User: What chemical problem does a nanobody face on this winged helix-turn-helix transcriptional regulator from a Candidatus Lokiarchaeota archaeon?
Target: MSKQIDWDTYSKLISSKYRLDIFLILSKNSLSPKQISLKTKISISHVSRTLKELEELNLVKCLTSEKIKKGKIFAISDESSIYLEEITRNLINKD
Starting nanobody: QVQLVESGGGLVQPGRSLRLSCAASGYTVSDFAMAWYRQAPGKQRELVASIWISGGTDYADSVKGRFTISRDNGKNTVYLQMNSLKPEDTAVYYCNVYATDYWGQGTQVTVSS

Structure prediction before any mutation:
């Protein structure tokens, strides 16, 4: 993973309300898909699909793959900090 | 720049209601997850409620069933309706763009008999 923003990845992240909500809740929490669904009110099927999309973008990682008995735990990846910073910067629209 | 201005705080008796407002400028409240936090004297700041772009809402256990977060996109404003207020709800309430350093200056809520 590059230390630079991939602008195609950034565009995909911010263009979907599901990808953005799930990315942001995971930036503060390590959560299972069920926990994400309960907190955001996004359906479990959409959460699961969105997590797969975010993993493919290297924005989210599974923390518990070798310890799974029930429900995997997800967090944003180490590389995601630059994307969170860019989201914050782009909140500035006007004075 | 992004600015958040809270209002609606005050002194109220237990059992009463208040509605807090967070007026935003410099960005659109529907484009990002928003949160209310509170901080009582001598305590750590705690998340009270969040509202997601998807429309979902989440609450701290201590306020579930009493507080409601909502958003009025036409006024670019996020609200916290606080019902059945208790002395334990006394705090400075802050509006926040979730997971960012954008905070309001806070509005004081005091619940006292």
């Amino acid at each position: 993973m590059s230390k630079q923003i991939d602008w195609d990845t950034y565009s995909k992240l911010i263009s979907s309300k599901y990808r953005l909500d799930i990315f942001l809740i995971l930036s503060k929490n390590s959560l299972s898909p069920k926990q994400i669904s309960l907190k955001t009110k996004i359906s479990i099927s959409h959460v699961s699909r969105t997590l797969k999309e975010l993993e493919e973008l290297n924005l989210v990682k599974c923390l518990t793959s070798e310890k799974i008995k029930k429900g995997k735990i997800f967090a944003i990846s180490d590389e995601s900090s630059i994307y969170l910073e860019e989201i914050t910067r782009n909140l500035i629209n006007k004075d | 720049q992004v600015q958040l201005v809270e209002s609606g705080g005050g002194l109220v008796q237990p059992g009463r209601s208040l509605r807090l407002s967070c007026a935003a400028s410099g960005y659109t409240v529907s484009d990002f997850a928003m949160a209310w936090y509170r901080q009582a004297p001598g305590k750590q700041r705690e998340l009270v409620a969040s509202i997601w772009i998807s429309g979902g809402t989440d609450y701290a256990d201590s306020v579930k069933g009493r507080f409601t977060i909502s958003r009025d996109n036409g006024k670019n404003t996020v609200y916290l309706q606080m019902n059945s207020l208790k002395p334990e709800d006394t705090a400075v309430y802050y509006c926040n763009v979730y997971a960012t350093d954008y905070w309001g200056q806070g509005t004081q809520v005091t619940v006292s008999s």

Reply: The site mixes greasy and charged side chains, so a binder must cover hydrophobic surface without stranding charges. The target's Leu20, Leu24, Ile25 and Leu91 lie among Lys17, Asp21, Lys28 and Lys39. All structures and outcomes here come from prediction rather than measurement, and real binding may differ.

Numbering is sequential along each chain, with no antibody scheme. Each round mutates the reference, the best design so far.

User: How do F32L and G56H affect the predicted thermodynamic favourability of binding?

Reply: It falls sharply. In the reference, CDR1's Phe32 rests against the target's Leu20, Leu24, Ile87 and Leu91, while CDR2's Gly56 hydrogen-bonds to Thr40, backbone to backbone. The variant has no reliable pose, and either mutation could be responsible.

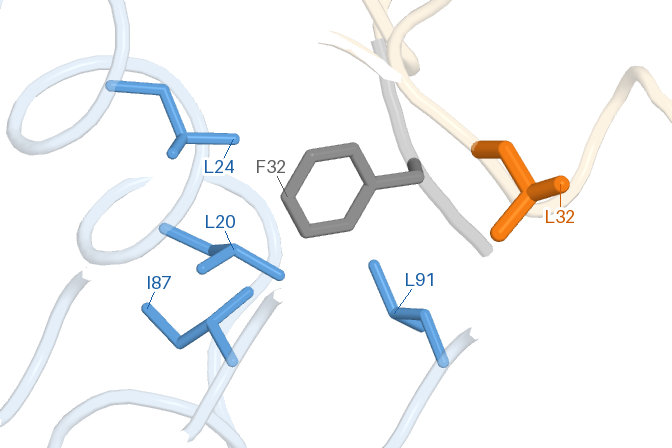
F32L beside the target's Leu20, Leu24, Ile87 and Leu91, with the old side chain gray, the new orange and the target blue. The close-ups each come from a single predicted structure, whose polar contacts are dashed; the description keeps to bonds found in a majority of the models.

User: Does A99H reduce affinity?

Reply: Yes, predicted affinity drops steeply. Ala99 in CDR3 sits against the target's Lys28, and with histidine the model cannot place the binder confidently. A rigid ring may fit poorly there.

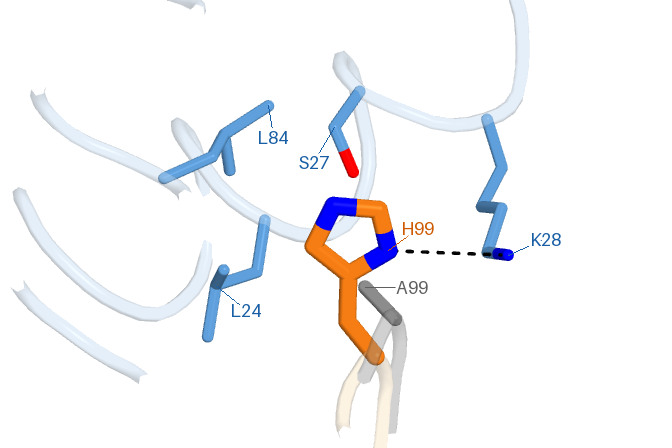
A99H with the target's Leu24, Ser27, Lys28 and Leu84.

User: Is Y27N worth pursuing?

Reply: No, it is expected to bind much worse. CDR1's Tyr27 grazes the target's Leu91, whereas asparagine makes no lasting contact. The binder's Phe32 also leaves Leu24, although its N-terminus gains contacts with Leu91 and Asn93. These changes hardly explain so large a loss; perhaps the ring supports CDR1's shape.

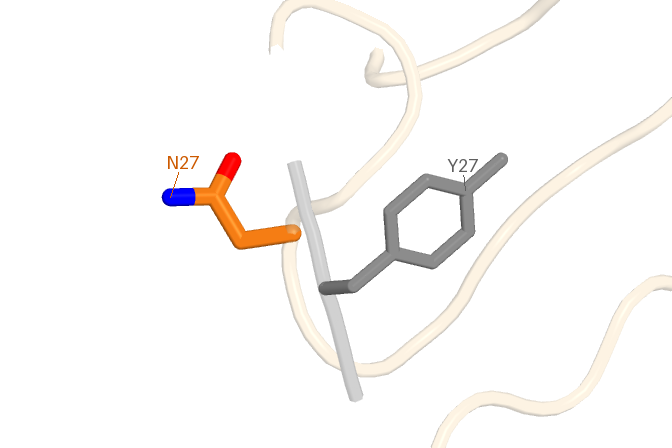
Y27N, with the old binder laid onto the new pose and no target residue near enough to draw.

User: Would G26W, W52N, I53V and S54W leave binding unaffected?

Reply: No, computed binding drops greatly, with no dependable pose. CDR1's Gly26 only skims the target, but CDR2's Trp52, Ile53 and Ser54 surround its Asp21, the latter two hydrogen-bonding to it. Rebuilding that cluster may be the cost.

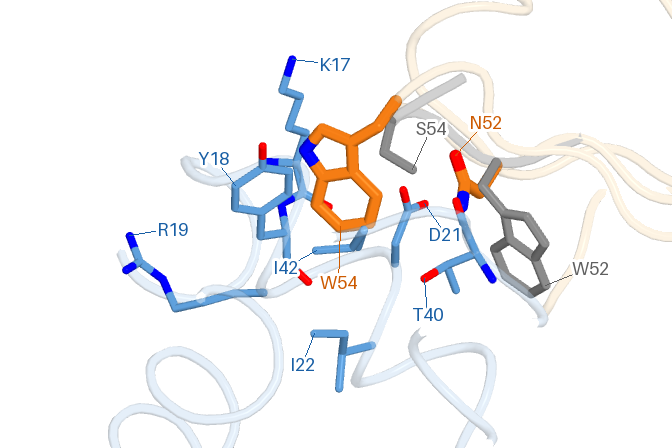
S54W and W52N laid onto the reference pose, near the target's Lys17, Asp21, Thr40 and Ile42.

User: Is binding impaired by G56R?

Reply: Yes, severely, in the prediction. Gly56 meets the backbone of the target's Thr40, and arginine leaves no credible pose. The loop may need glycine's flexibility, and a positive charge may be unwelcome near the target's Lys39 and Lys41.

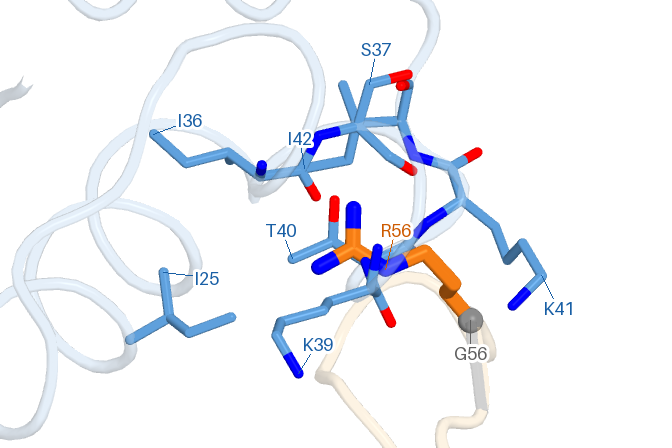
G56R laid onto the reference pose, near the target's Lys39, Thr40 and Lys41.

User: Does the nanobody bind better with F32Y, W52F, S54F and D101N?

Reply: Yes, it is predicted to, and this becomes the reference. Phe54 gives up serine's side-chain hydrogen bonds but covers the target's Lys17, Tyr18, Asp21 and Ile42, keeping the backbone bond to Asp21. The smaller Phe52 retains only Ile25, Tyr32 loses Leu91, and CDR3's Asn101 brushes Thr88. Broader burial at 54 is a plausible reason, though no mutation is isolated.

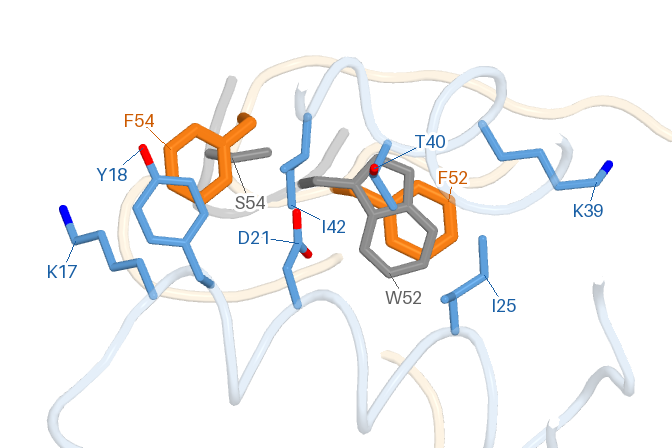
S54F and W52F with the target's Lys17, Tyr18, Asp21, Ile25 and Ile42.

User: What does G55R do to the favourability of binding?

Reply: It goes far down in the model, which finds no convincing pose. CDR2's Gly55 only skirts the target's Thr40 and Lys41, so the loss may reflect a turn that needs glycine's backbone angles.

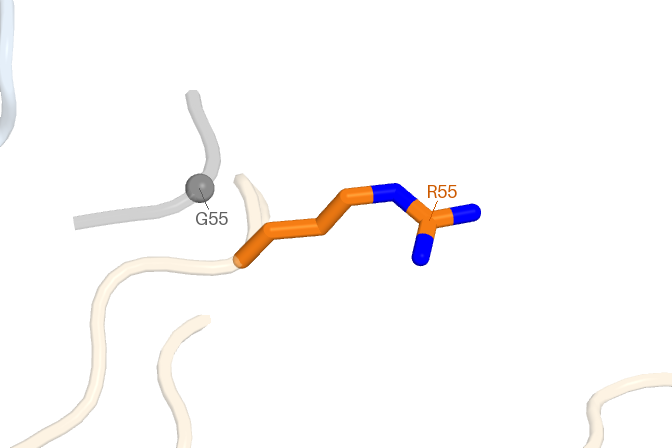
G55R, with no target residue near enough to draw.

User: Do D31N, F54V, V97Y and T100H reduce affinity?

Reply: Yes, predicted affinity decreases. Neutralising CDR1's Asp31 removes its salt bridge to the target's Lys17, and Val54 no longer packs against Asp21. In CDR3, Tyr97 settles onto Leu91 and His100 keeps threonine's contact with Thr88, apparently too little to compensate.

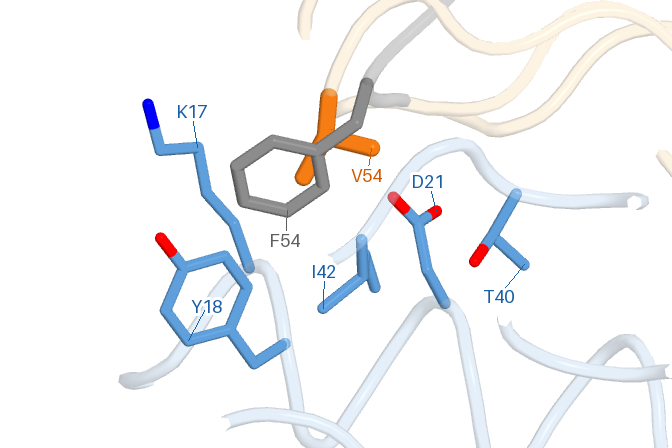
F54V with the target's Lys17, Tyr18, Asp21 and Ile42.

User: Is the variant with F52Y, Y98E, A99M and Y102N worth pursuing?

Reply: No, it is modelled as binding far worse, without a trustworthy pose. The reference sets Phe52 on the target's Ile25, and CDR3's Tyr98 and Tyr102 on Leu24 and Ile92, with Ala99 making only glancing contact. Small polar replacements for the tyrosines may uncover those greasy residues.

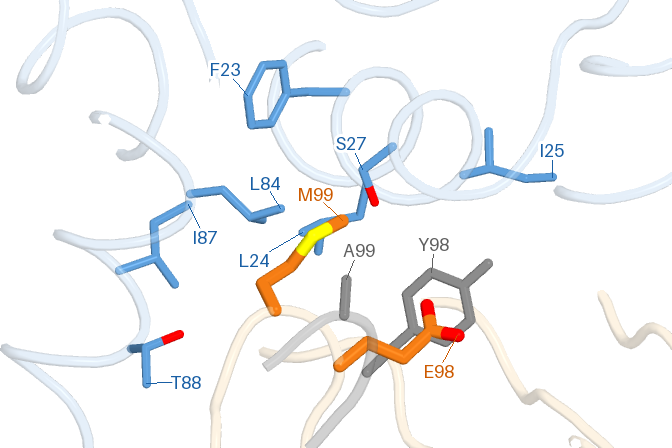
A99M and Y98E laid onto the reference pose, near the target's Leu24, Ser27, Leu84 and Thr88.

User: Is it true that M34Q and A99K leave binding unaffected?

Reply: No, predicted binding rises, and both carry forward. Where alanine merely brushed the target, Lys99 lies against Leu24 and hydrogen-bonds through its backbone to Thr88. Its flexible hydrocarbon stem may fit where histidine's ring does not. The binder's Tyr27 and Tyr32 also shift toward Ile92 and Leu91, respectively. CDR1's position 34 has no steady contact before or after, but could contribute indirectly.

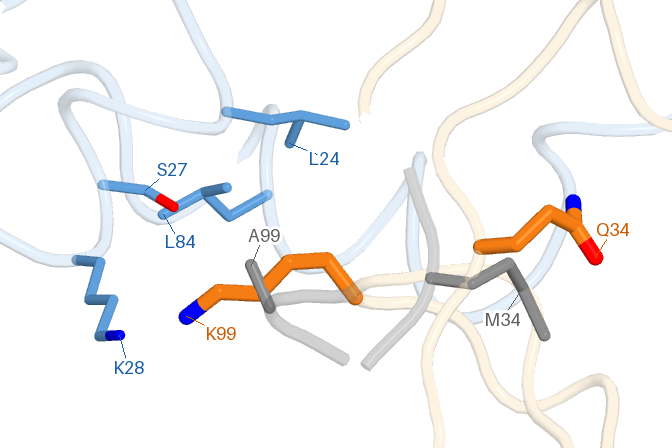
A99K and M34Q with the target's Leu24, Ser27, Lys28 and Leu84.

User: Do Y27D and I53T impair binding?

Reply: Yes, the expected loss is large. Asp27 gives up tyrosine's contact with the target's Ile92, while Thr53 trades packing against Asp21 for another hydrogen bond to it. The binder shifts, and its Asp31 loses the salt bridge to Lys17. The added bond seemingly cannot repay these losses.

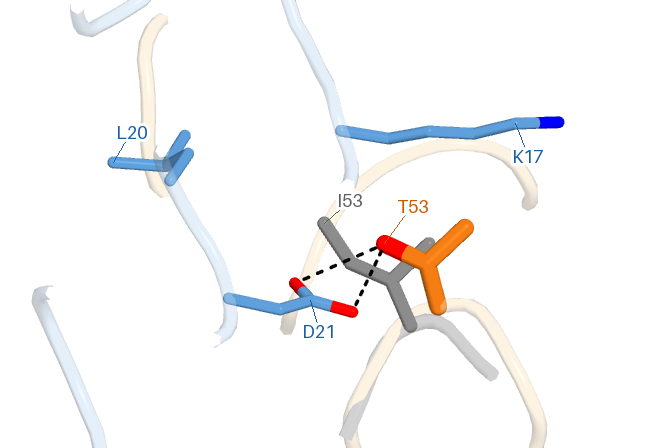
I53T with the target's Lys17, Leu20 and Asp21.

User: Is binding better with F54V, D58Y, Y98E and T100L?

Reply: No, it is predicted to be much worse, and the pose is uncertain. This removes Phe54's ring, the salt bridges from CDR2's Asp58 to the target's Lys28 and Lys39, and Tyr98's cover over Leu24. It also enlarges Thr100, already against Ile87, Thr88 and Leu91. Any of these could matter.

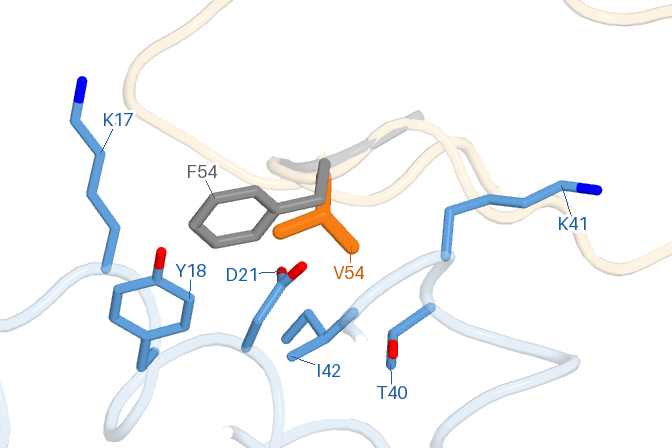
F54V laid onto the reference pose, near the target's Lys17, Tyr18, Asp21 and Ile42.

User: How do F52K and I53Y affect the favourability of binding?

Reply: The computed value plunges, and no clear pose emerges. Phe52 contacts the target's Asp21 and Ile25, and Ile53 its Lys17 and Asp21. Lysine could in principle pair with the aspartate, but burying its charge, or accommodating tyrosine next door, may be too costly.

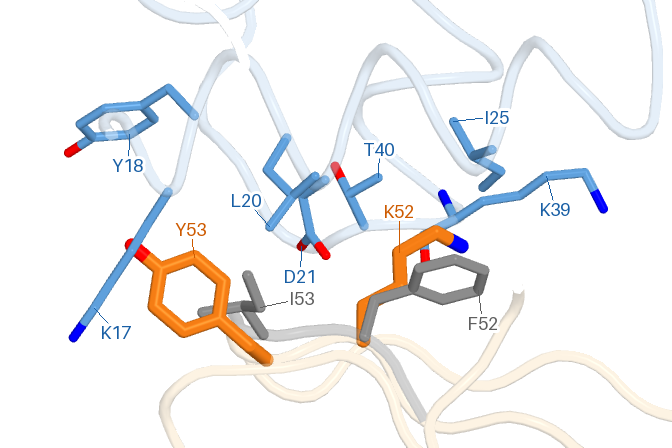
I53Y and F52K laid onto the reference pose, near the target's Lys17, Leu20, Asp21 and Ile25.

User: Do F54Y and Y98H lower affinity?

Reply: Yes, predicted affinity is far lower. Tyr54 still covers the target's Lys17, Tyr18 and Ile42 but loses both packing and the backbone bond to Asp21. His98 only grazes Leu24, which tyrosine covered. The added hydroxyl may displace CDR2, though the mutations' effects cannot be separated.

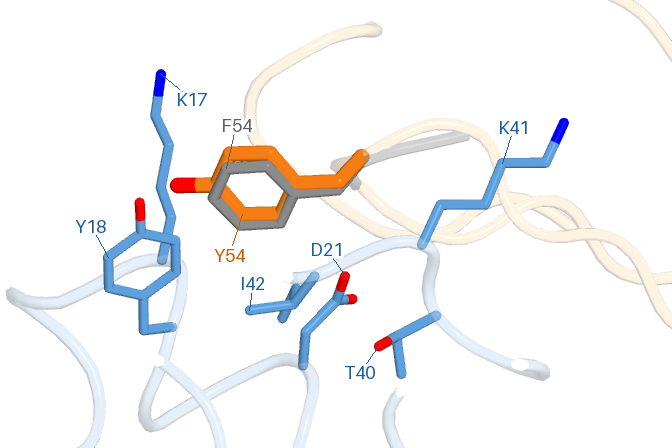
F54Y with the target's Lys17, Tyr18, Asp21 and Ile42.

User: Is the variant with Y32I and F52Y worth pursuing?

Reply: No, it is expected to bind far more weakly and has no reliable placement. Tyr32 spans the target's Leu20, Leu91 and Ile92, which branched isoleucine may not manage. A hydroxyl at 52 could also crowd Asp21 and Ile25.

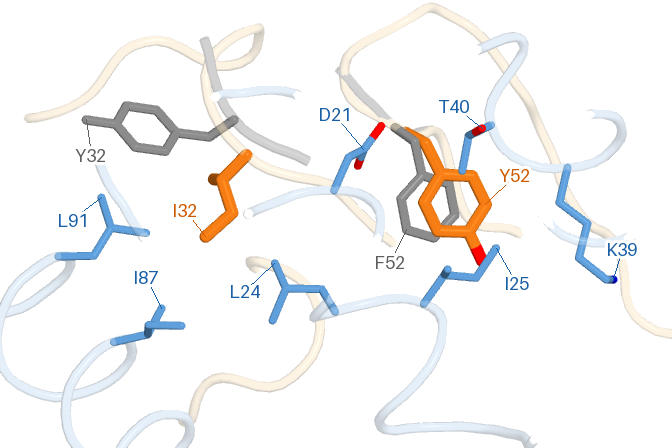
Y32I and F52Y with the target's Asp21, Leu24, Ile25 and Leu91.

User: Would binding be unaffected by Y27D, G56N, Y98D and Y102W?

Reply: No, modelled binding collapses, leaving the pose unresolved. The reference's Tyr27 and Tyr102 flank the target's Ile92, Tyr98 covers Leu24, and Gly56 bonds to Thr40's backbone. Aspartates are poor partners for hydrophobic surface, and losing the glycine may add strain.

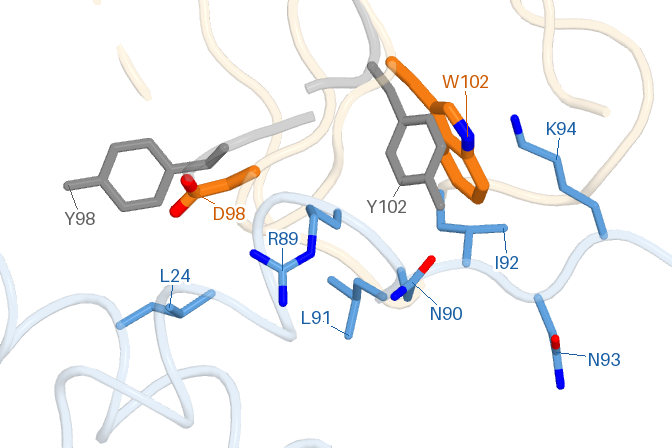
Y102W and Y98D laid onto the reference pose, near the target's Leu24, Leu91, Ile92 and Asn93.

User: Is binding impaired by F52L?

Reply: Not at all; it is predicted to improve, making this the reference. Leu52 keeps phenylalanine's contacts with the target's Asp21 and Ile25 and adds Thr40. The binder's Ile53 gains Leu20, while Tyr32 leaves Leu20 and Tyr98 leaves Leu24. A compact hydrophobic side chain probably lets CDR2 sit more snugly.

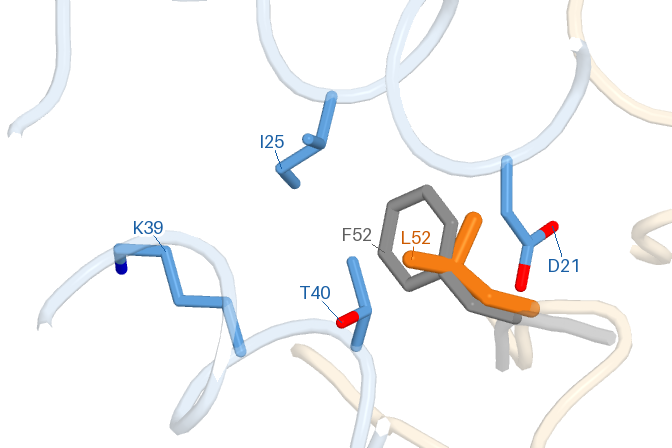
F52L with the target's Asp21, Ile25, Lys39 and Thr40.

User: Does it bind better with F54H and G56S?

Reply: No, much worse by prediction, with no well-defined pose. Histidine offers a smaller, more polar surface than Phe54 to the target's Tyr18 and Ile42. Serine may constrain the loop where Gly56 passes Lys39, Thr40 and Lys41.

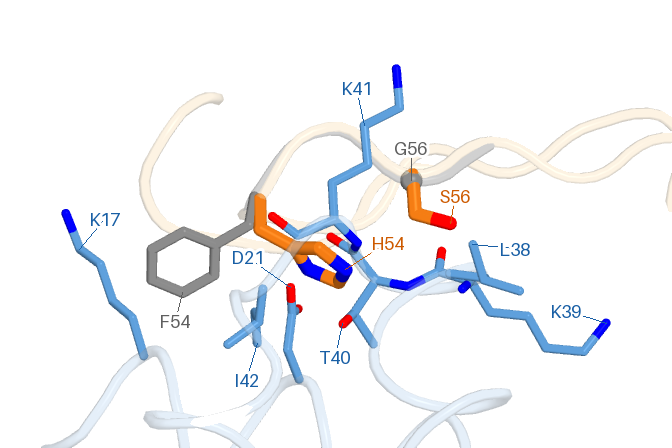
F54H and G56S laid onto the reference pose, near the target's Lys17, Asp21, Thr40 and Ile42.

User: Which design is best overall, and what does this target want?

Reply: The best carries F32Y, M34Q, W52L, S54F, A99K and D101N. It has a confidently modelled interface and is predicted to bind far better than the start.
Final nanobody: QVQLVESGGGLVQPGRSLRLSCAASGYTVSDYAQAWYRQAPGKQRELVASILIFGGTDYADSVKGRFTISRDNGKNTVYLQMNSLKPEDTAVYYCNVYKTNYWGQGTQVTVSS

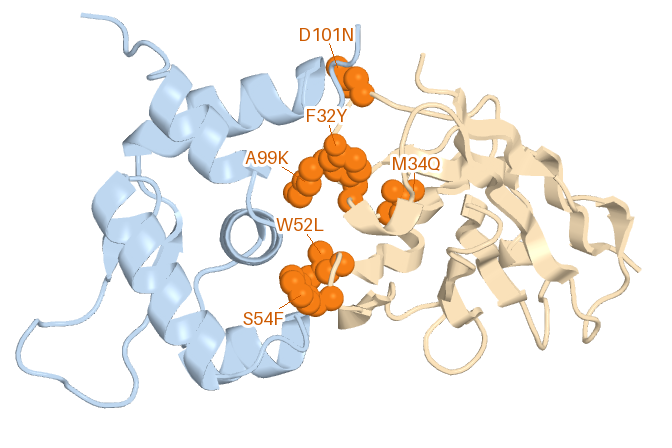
The final complex, with the target pale blue, the binder pale orange and side chains changed from the start as orange spheres.

The predictions favor a hydrophobic CDR2 around the target's Asp21: compact Leu52 against Ile25 and Thr40, Ile53 against Leu20, and Phe54 across Lys17, Tyr18 and Ile42, with the backbones of 53 and 54 bonding to Asp21. They also favor the binder's Tyr27, Tyr32 and Tyr102 around the target's Leu91 and Ile92, and flexible Lys99 on Leu24, with Thr100 and Asn101 against Thr88. The binder's Asp31 and Asp58 pair with Lys17 and Lys28.

The clearest things to avoid, each tested alone, are arginine in place of Gly55 or Gly56, asparagine at 27 and histidine at 99. Replacing Tyr32, Ile53, Phe54 or Tyr98 is also disfavored, but that evidence comes only from combined mutations.